Mutating a minibinder against a nicotinamidase-related amidase

The target was a nicotinamidase-related amidase from Lachnospiraceae.

Target sequence: MEILLVIDMQQKYMDNYEPDLLDRVNVRIHEAVDAGMPVVYVRNVGKLENEEKYVLAEGLDVVSEYVFAKRWPSAFFSEEFVQFIERMQVDTINMVGVDGRCCVARSALDAKKRGYVVRLYLDSVAATNDNFYIKKLPEMQEAGIEIVSD

Starting binder sequence: ESPEAQALFAKQSALTARYKANRPELKELRKGGGRYRRRVARIERENDRLYAQIKRIRPKLIRMMLAAQ

Modelled complex:
Amino acid sequence: MEILLVIDMQQKYMDNYEPDLLDRVNVRIHEAVDAGMPVVYVRNVGKLENEEKYVLAEGLDVVSEYVFAKRWPSAFFSEEFVQFIERMQVDTINMVGVDGRCCVARSALDAKKRGYVVRLYLDSVAATNDNFYIKKLPEMQEAGIEIVSD
Amino acid sequence: ESPEAQALFAKQSALTARYKANRPELKELRKGGGRYRRRVARIERENDRLYAQIKRIRPKLIRMMLAAQ
């Protein structure tokens, strides 16, 4: 089974990234829905995970109830997310969201270590230092992560 | 990395720095509500032009980095 994993598209982070990121992520979400692919969300939270500051971005298309909290950069630190993808027998994780240098990269590398097929959609991943992120892409590709550009 | 890639990364960095340098000014001007709307619009148009250039360069850099593997 393939999923689309939407990483940390939270209201509090959106001003750190390019203005059309949200629209690009929504396009990928709609493509996933049209293909019958489950859309799964992770959000970065603190001690009180339901505080207003941790909400998903206004304007983000939330098309499923599969929304999981994590307190560390990798999505694999969310036990509920890990149990979900094991229960659903996920083998392929398509990733979008933020930050390409942090939570996205850590989640992609952890997924690869666990034997998942990983695809990063570069037009829908953003990083606060994008040139540094672009320079690291060969290392991610060498680790076996599929880089989807265009 | 090639000299062409180095030049494009330098251009990308310069454009991004100009784009980001406008953020604190926009934040201050927006505190005035609509009082500074013409200046806000001018700065937003400048950032739109900067972002358009950033968007054109990015795919070239990605292709160059992945092709050099």

All structures and outcomes here were computed, and none was checked by experiment.

The first round made Phe9His/Arg23Val/Gln69Glu in the starting binder, our initial baseline, and this seemed to diminish predicted affinity greatly. Binder Phe9 had rested against target Asn131, Ile134 and Lys135, Gln69 had hydrogen-bonded to target Gln141, and Arg23 had only grazed the surface. The variant could not be placed reliably. A smaller, more polar ring at position 9 may have packed poorly, but the mutations were not separated.

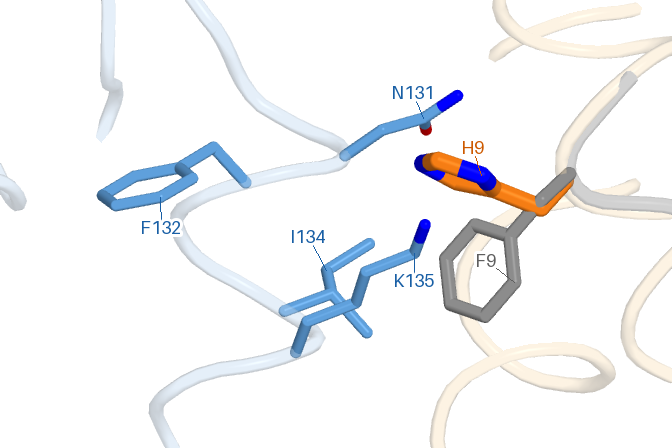
Phe9His laid onto the earlier pose near target Asn131, Ile134 and Lys135, with the old side chain gray, the new one orange and target residues blue. These views use one predicted model apiece and draw its polar contacts as dashes; the description keeps to bonds found in a majority of the models.

In round two, Phe9Pro/Arg23Tyr/Lys55Arg was flagged for a possible large loss of predicted affinity. No dependable binding arrangement emerged. Arginine kept the charge with which binder Lys55 had paired with target Asp20. Proline was the more natural suspect, since it removed the aromatic ring at position 9 and tends to disrupt helices.

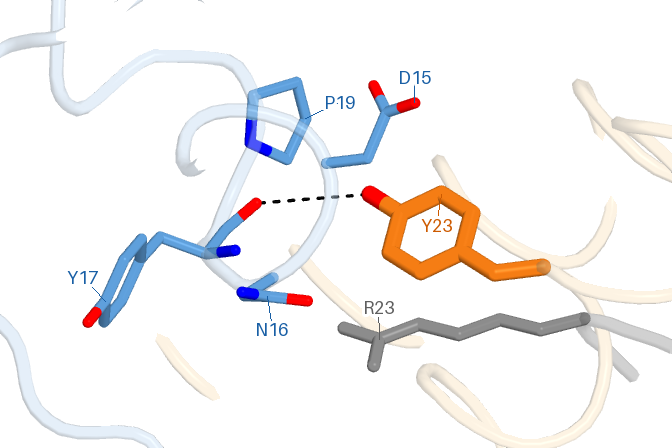
Arg23Tyr beside target Asp15, Asn16, Tyr17 and Pro19.

Incorporating Tyr51Asn in round three was predicted to reduce affinity. The tyrosine, on the binder's second helix, had lain against target Glu18, Pro19 and Asp20 and hydrogen-bonded to that aspartate. With asparagine, the binder's placement became uncertain. Asparagine can form hydrogen bonds too, but it may have been too short to reach this acidic patch.

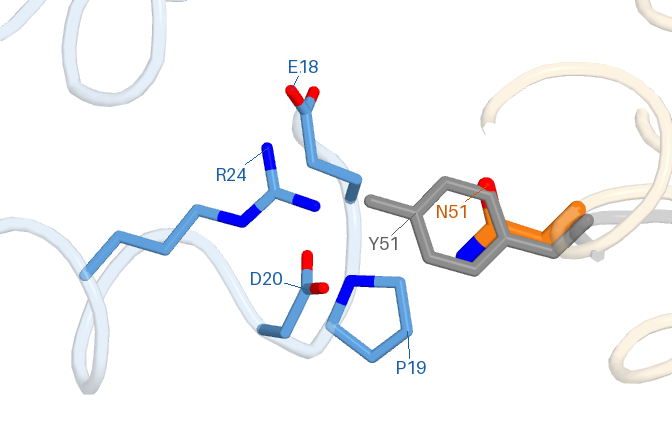
Tyr51Asn laid onto the earlier pose near target Glu18, Pro19 and Asp20.

Round four, Phe9Trp/Arg58Gly/Ile62Leu, seemed to weaken modelled binding severely. On the binder's second helix, Arg58 had formed a salt bridge with target Asp130, while Ile62 had nestled against target Leu122, Ile134 and Leu137. Glycine removed the charge and could have loosened the helix, and the other mutations reshaped hydrophobic side chains. Without a trustworthy complex, the cause stayed open.

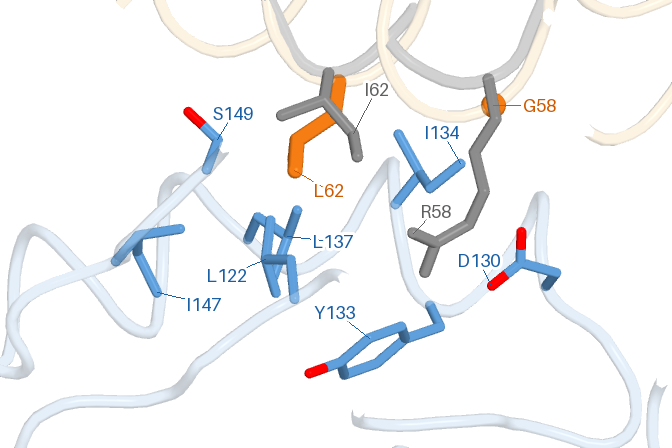
Arg58Gly/Ile62Leu laid onto the earlier pose near target Leu122, Asp130, Ile134 and Leu137.

In round five, the prediction flagged Gln12Asn/Pro24Leu/Arg37Ala as a possible affinity gain, and this became the baseline. On the binder's first helix, Gln12 had simply leaned on target Asn131, whereas the shorter asparagine hydrogen-bonded to both Asp130 and Asn131. Binder Arg23 also gained a hydrogen bond to the backbone of target Tyr17, although binder Ser13 and Arg58 lost theirs. A better-placed amide was a plausible explanation, but positions 24 and 37, which made no lasting target contact, could have helped through the fold.

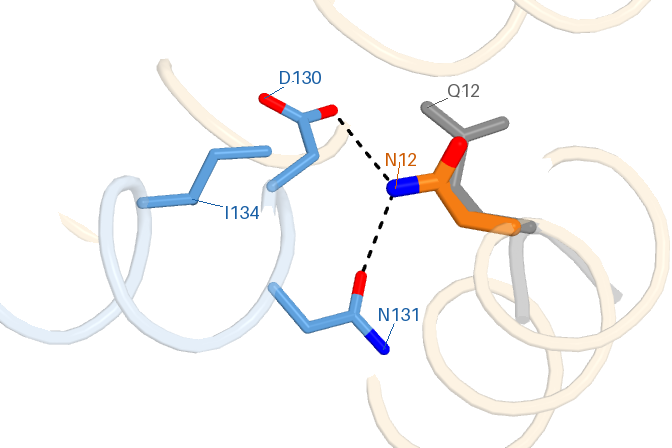
Gln12Asn beside target Asp130, Asn131 and Ile134.

Incorporating Lys20Tyr/Arg58Gln/Leu61Ile in round six was expected to reduce affinity sharply. Binder Lys20 had hydrogen-bonded to the backbone of target Thr128, Arg58 had paired with target Asp130, and Leu61 had touched target Ile134. The new contacts could not be established. Neutral glutamine cannot maintain a salt bridge, which may have accounted for part of the loss.

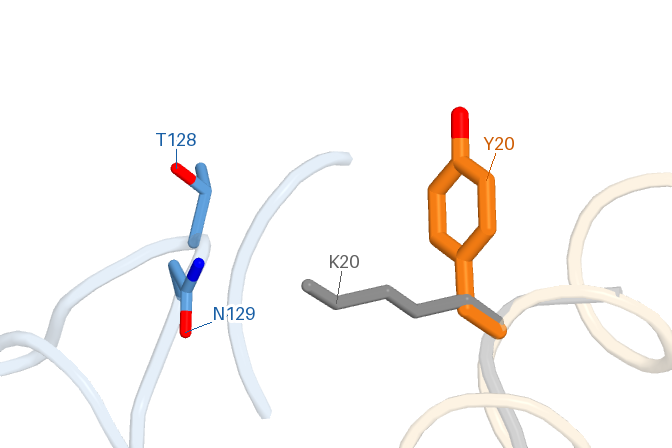
Lys20Tyr laid onto the earlier pose near target Thr128 and Asn129.

Round seven, Glu1Asp/Tyr51Lys/Lys55Ala, seemed to enhance predicted affinity, and all three mutations were carried forward. Binder Lys51 replaced the tyrosine's packing and hydrogen bonds with salt bridges to target Glu18 and Asp20. Lysine offered the reach that asparagine had lacked, along with a complementary charge, which probably suited this patch. Binder positions 1 and 55 were by then marginal to the interface, though their contribution was not isolated. Elsewhere, binder Lys27 gained a salt bridge to target Asp15.

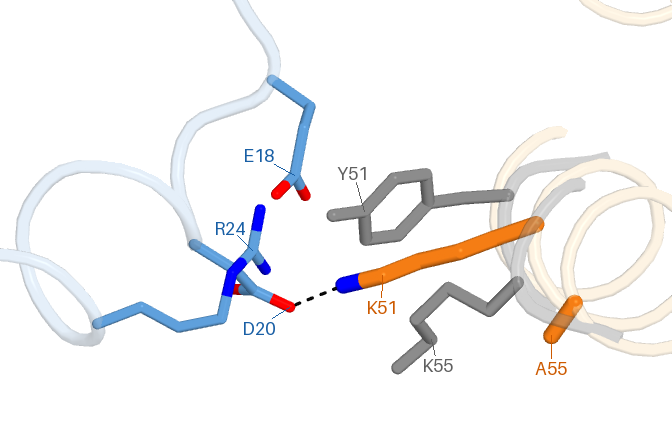
Tyr51Lys/Lys55Ala beside target Glu18, Asp20 and Arg24.

In round eight, Ile62Phe drew a flag for a possible steep fall in computed affinity. The binder's isoleucine had fitted against target Leu122, Ile134 and Leu137, and this mutation alone left no convincing complex. Phenylalanine is also hydrophobic, so the site apparently cared about size and shape as well.

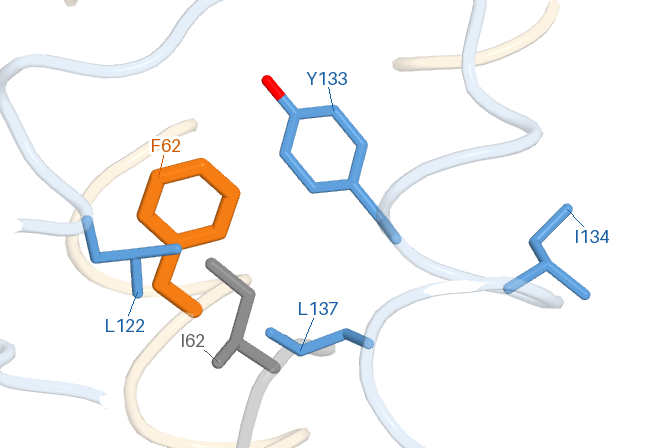
Ile62Phe among target Leu122, Tyr133, Ile134 and Leu137.

Incorporating Arg23Trp in round nine was predicted to boost affinity, and it joined the baseline. The arginine, on the binder's first helix, had touched target Pro19 and hydrogen-bonded to the backbone of Tyr17. Tryptophan spread across target Tyr17, Glu18 and Pro19 and hydrogen-bonded to the backbone of Asp15. The indole probably suited this stretch because it combines a broad packing face with a hydrogen-bond donor. Binder Arg58 also gained a salt bridge to target Asp123, and binder Lys20 settled against target Asn16.

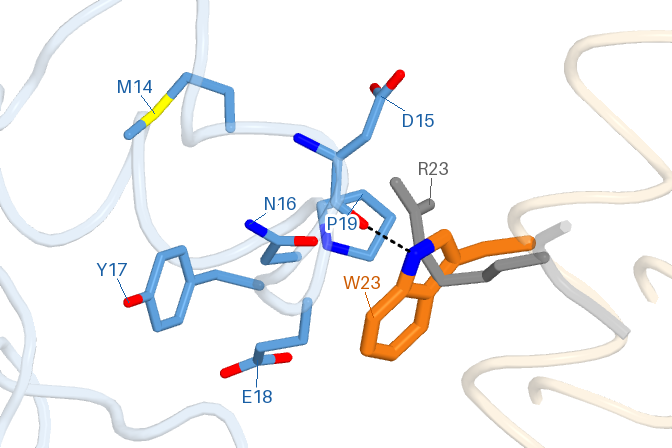
Arg23Trp beside target Asp15, Tyr17, Glu18 and Pro19.

Round ten, Leu66Met, seemed to leave predicted affinity intact, and the baseline kept leucine. Near the end of the binder's second helix, Leu66 had contacted target Leu137 and Gln141. Methionine retained these and also reached target Pro138 and Ile147. The wider contact brought no evident benefit, perhaps because a more flexible side chain costs more to hold still.

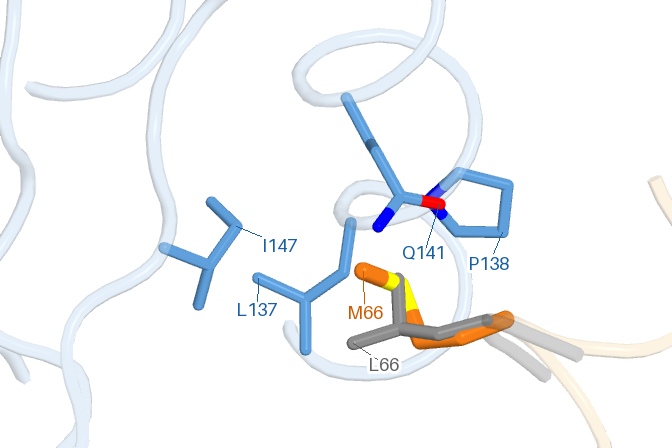
Leu66Met beside target Leu137, Pro138, Gln141 and Ile147.

In round eleven, Phe9Tyr/Arg58Tyr/Ile62Gln was flagged for a possible major loss of modelled affinity. The binder had no reliable placement. Tyrosine at 58 could not reproduce the arginine's salt bridges to target Asp123 and Asp130, and glutamine at 62 put a polar amide where isoleucine had met hydrophobic side chains. Either change could have been costly.

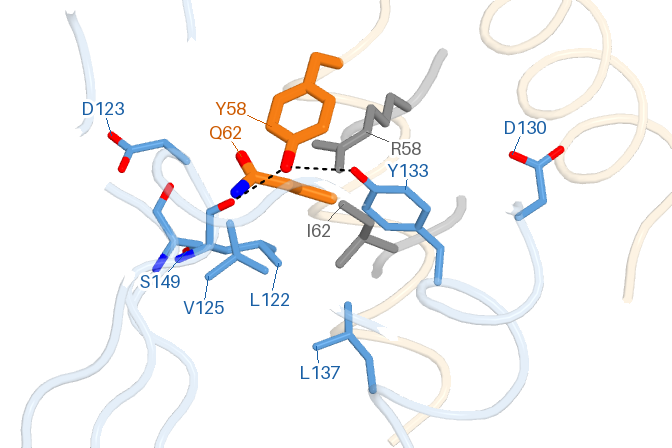
Arg58Tyr/Ile62Gln near target Leu122, Asp123, Asp130 and Leu137.

Incorporating Thr16Asn/Glu25Arg/Lys60Arg in round twelve was not expected to alter affinity appreciably, and the mutations were set aside. Binder position 16 only brushed target Asp130 with either side chain, while positions 25 and 60 had no persistent partner before or after. Even a charge reversal was tolerated, presumably because it lay outside the interface.

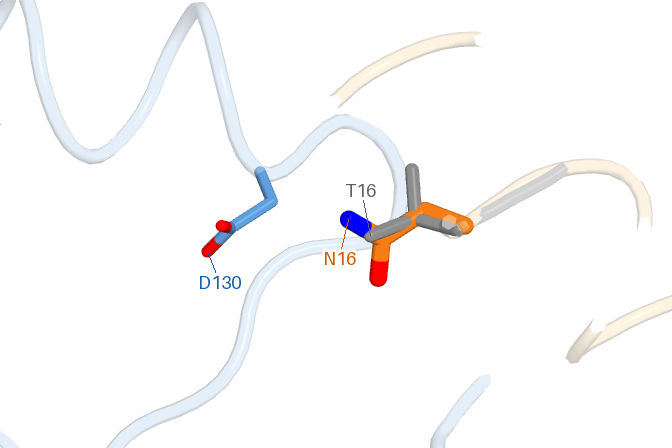
Thr16Asn beside target Asp130.

Round thirteen, Lys27Arg, seemed to leave computed affinity about where it was, so lysine stayed. Both side chains reached from the binder's first helix to lie against target Asp15 and form a salt bridge, suggesting that either positive group would serve. Binder Lys20 and Gln69 lost their packing with little apparent net effect.

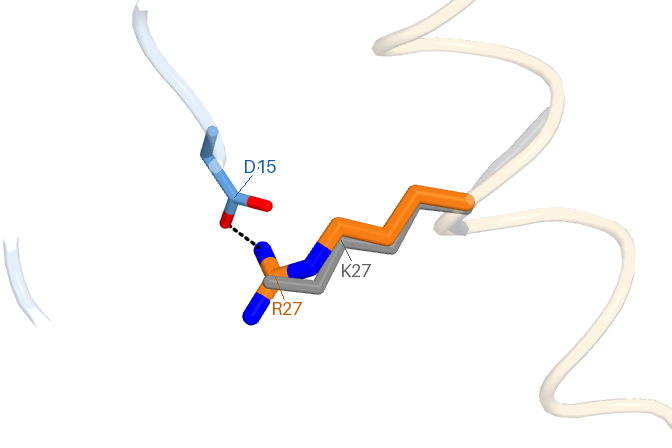
Lys27Arg beside target Asp15.

In round fourteen, the prediction flagged Asn12Gly/Lys20Met/Lys27Ser as a possible large affinity loss. Glycine removed the binder amide that had bonded to target Asp130 and Asn131, methionine replaced the lysine resting on target Asn16, and serine gave up the charge facing target Asp15. No credible complex remained, perhaps because so much polar contact along the first helix was disturbed at once.

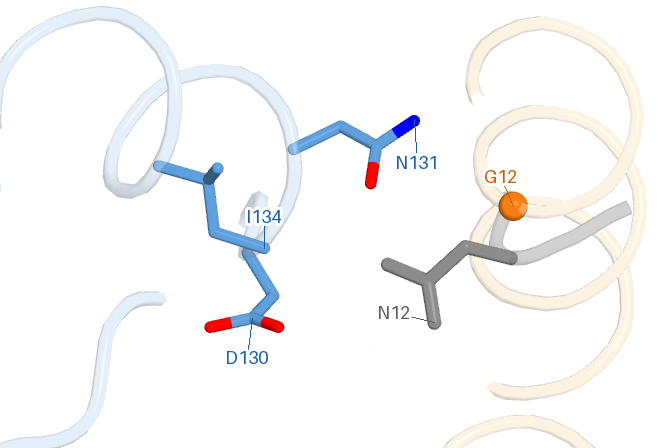
Asn12Gly beside target Asp130, Asn131 and Ile134.

Incorporating Ile62Glu in round fifteen was predicted to reduce affinity drastically, and the binder's position was left unresolved. In the old arrangement, a carboxylate would have faced target Leu122, Ile134 and Leu137. Burying a charge among such side chains is expensive, which together with the lost isoleucine packing was the likely explanation.

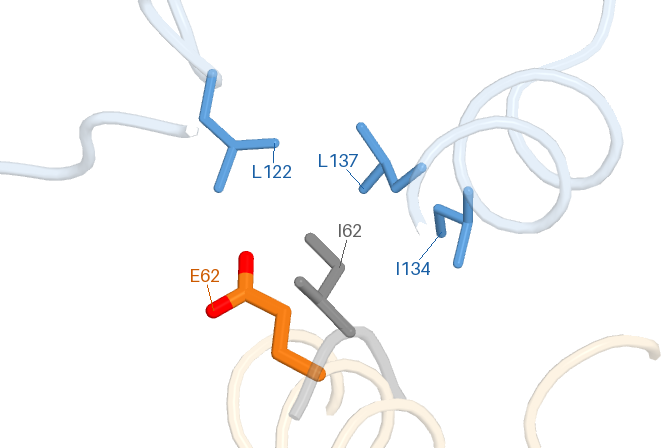
Ile62Glu laid onto the earlier pose near target Leu122, Ile134 and Leu137.

Round sixteen, Ser13Glu/Lys20Thr/Ile62Tyr, seemed to diminish modelled affinity greatly. Binder Tyr62 still touched target Leu122 and Leu137, but left Ile134 for Pro138, Ile147 and Ser149. Binder Thr20 lost the contact with target Asn16, position 13 stayed peripheral, and binder Trp23 slipped off target Tyr17 and Glu18. A bulky ring at 62 may have shifted the interface, consistent with the phenylalanine result, although the accompanying mutations could have contributed.

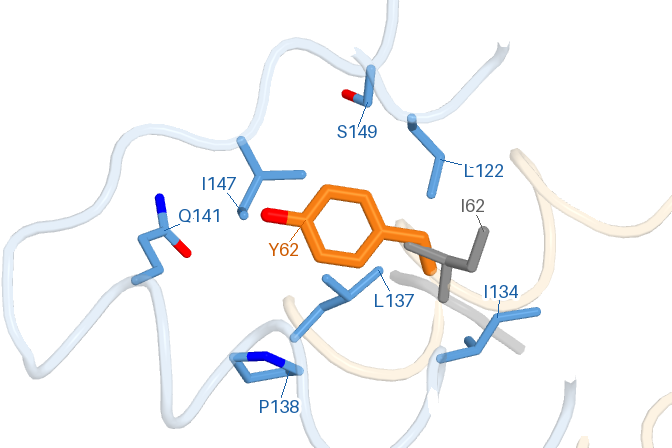
Ile62Tyr among target Leu122, Ile134, Leu137, Pro138 and Ile147.

In round seventeen, Phe9Tyr was flagged as possibly neutral for predicted affinity, and it was not adopted. Tyrosine preserved the packing against target Asn131, Ile134 and Lys135, as well as the hydrogen bond from the binder's backbone to Asn131. This tolerance pointed to the mutations at 58 and 62 as the likelier causes of the loss in round eleven.

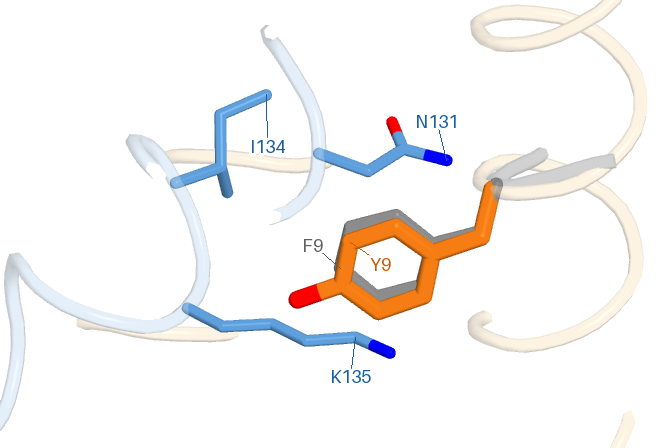
Phe9Tyr beside target Asn131, Ile134 and Lys135.

Incorporating Phe9Leu/Lys51Glu/Gln69Arg in round eighteen was expected to reduce affinity. Binder Leu9 still met target Asn131 and Lys135 but no longer reached Ile134. Binder Glu51 put a negative charge near target Asp20, replacing a salt bridge with probable repulsion, and Arg69 at the binder's tip lost the contact with target Pro138. Binder Trp23 also lost its hydrogen bond, so the cost may have been shared.

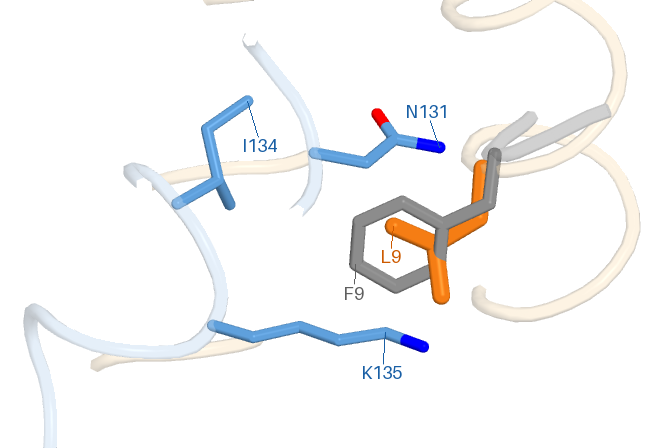
Phe9Leu beside target Asn131, Ile134 and Lys135.

Round nineteen, Tyr19Val/Trp23Met/Leu66His, seemed to weaken predicted binding severely. Binder Tyr19 had hydrogen-bonded to target Glu18, while binder Trp23 had covered target Tyr17 through Pro19. Their replacements offered neither rings nor side-chain donors, and histidine added polarity where leucine had met target Leu137. Any of these might have mattered, but the complex was too uncertain to tell.

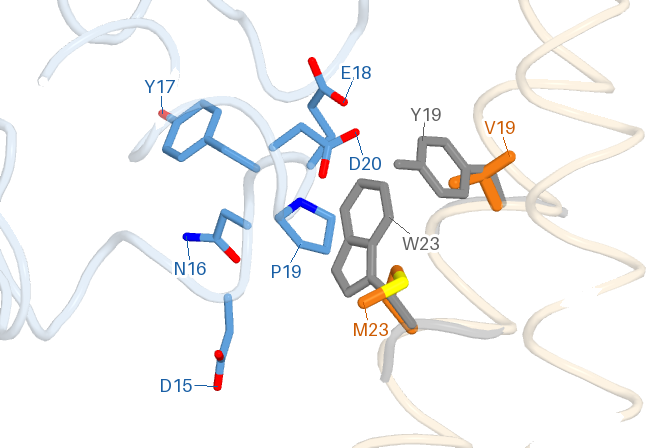
Tyr19Val/Trp23Met laid onto the earlier pose near target Asp15, Tyr17, Glu18 and Pro19.

The best design was therefore the baseline from round nine, carrying Glu1Asp/Gln12Asn/Arg23Trp/Pro24Leu/Arg37Ala/Tyr51Lys/Lys55Ala. It was predicted to bind far better than the starting binder, with a confidently modelled interface.

Final binder sequence: DSPEAQALFAKNSALTARYKANWLELKELRKGGGRYARRVARIERENDRLKAQIARIRPKLIRMMLAAQ

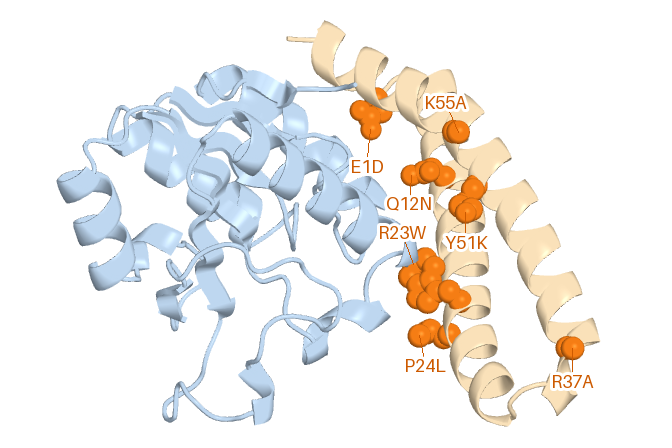
The final complex, with the target pale blue, the binder pale orange and side chains that differ from the start as orange spheres.

What did this target want from a binder? The predictions favored hydrophobic packing around target Leu122, Ile134 and Leu137, supplied by binder Phe9, Leu61, Ile62, Met65 and Leu66. Position 9 accepted phenylalanine or tyrosine, and 66 accepted leucine or methionine. Position 62 looked demanding: every variant that replaced its isoleucine fared far worse, and either phenylalanine or glutamate there was enough on its own.

Around that patch, the predictions favored positive side chains facing the target's acids: lysine or arginine at binder position 27 for Asp15, lysine at 51 for Asp20, and arginine at 58 for Asp123 and Asp130. They also favored binder Trp23 across target Tyr17 to Pro19, the only gain traced to a single mutation, with hydrogen bonds from binder Asn12 and Tyr19 in likely support. They argued against bulk or charge at 62 and a short neutral side chain at 51, and, on the weaker evidence of combined mutations, against placing an acid at 51 or removing the charge at 58.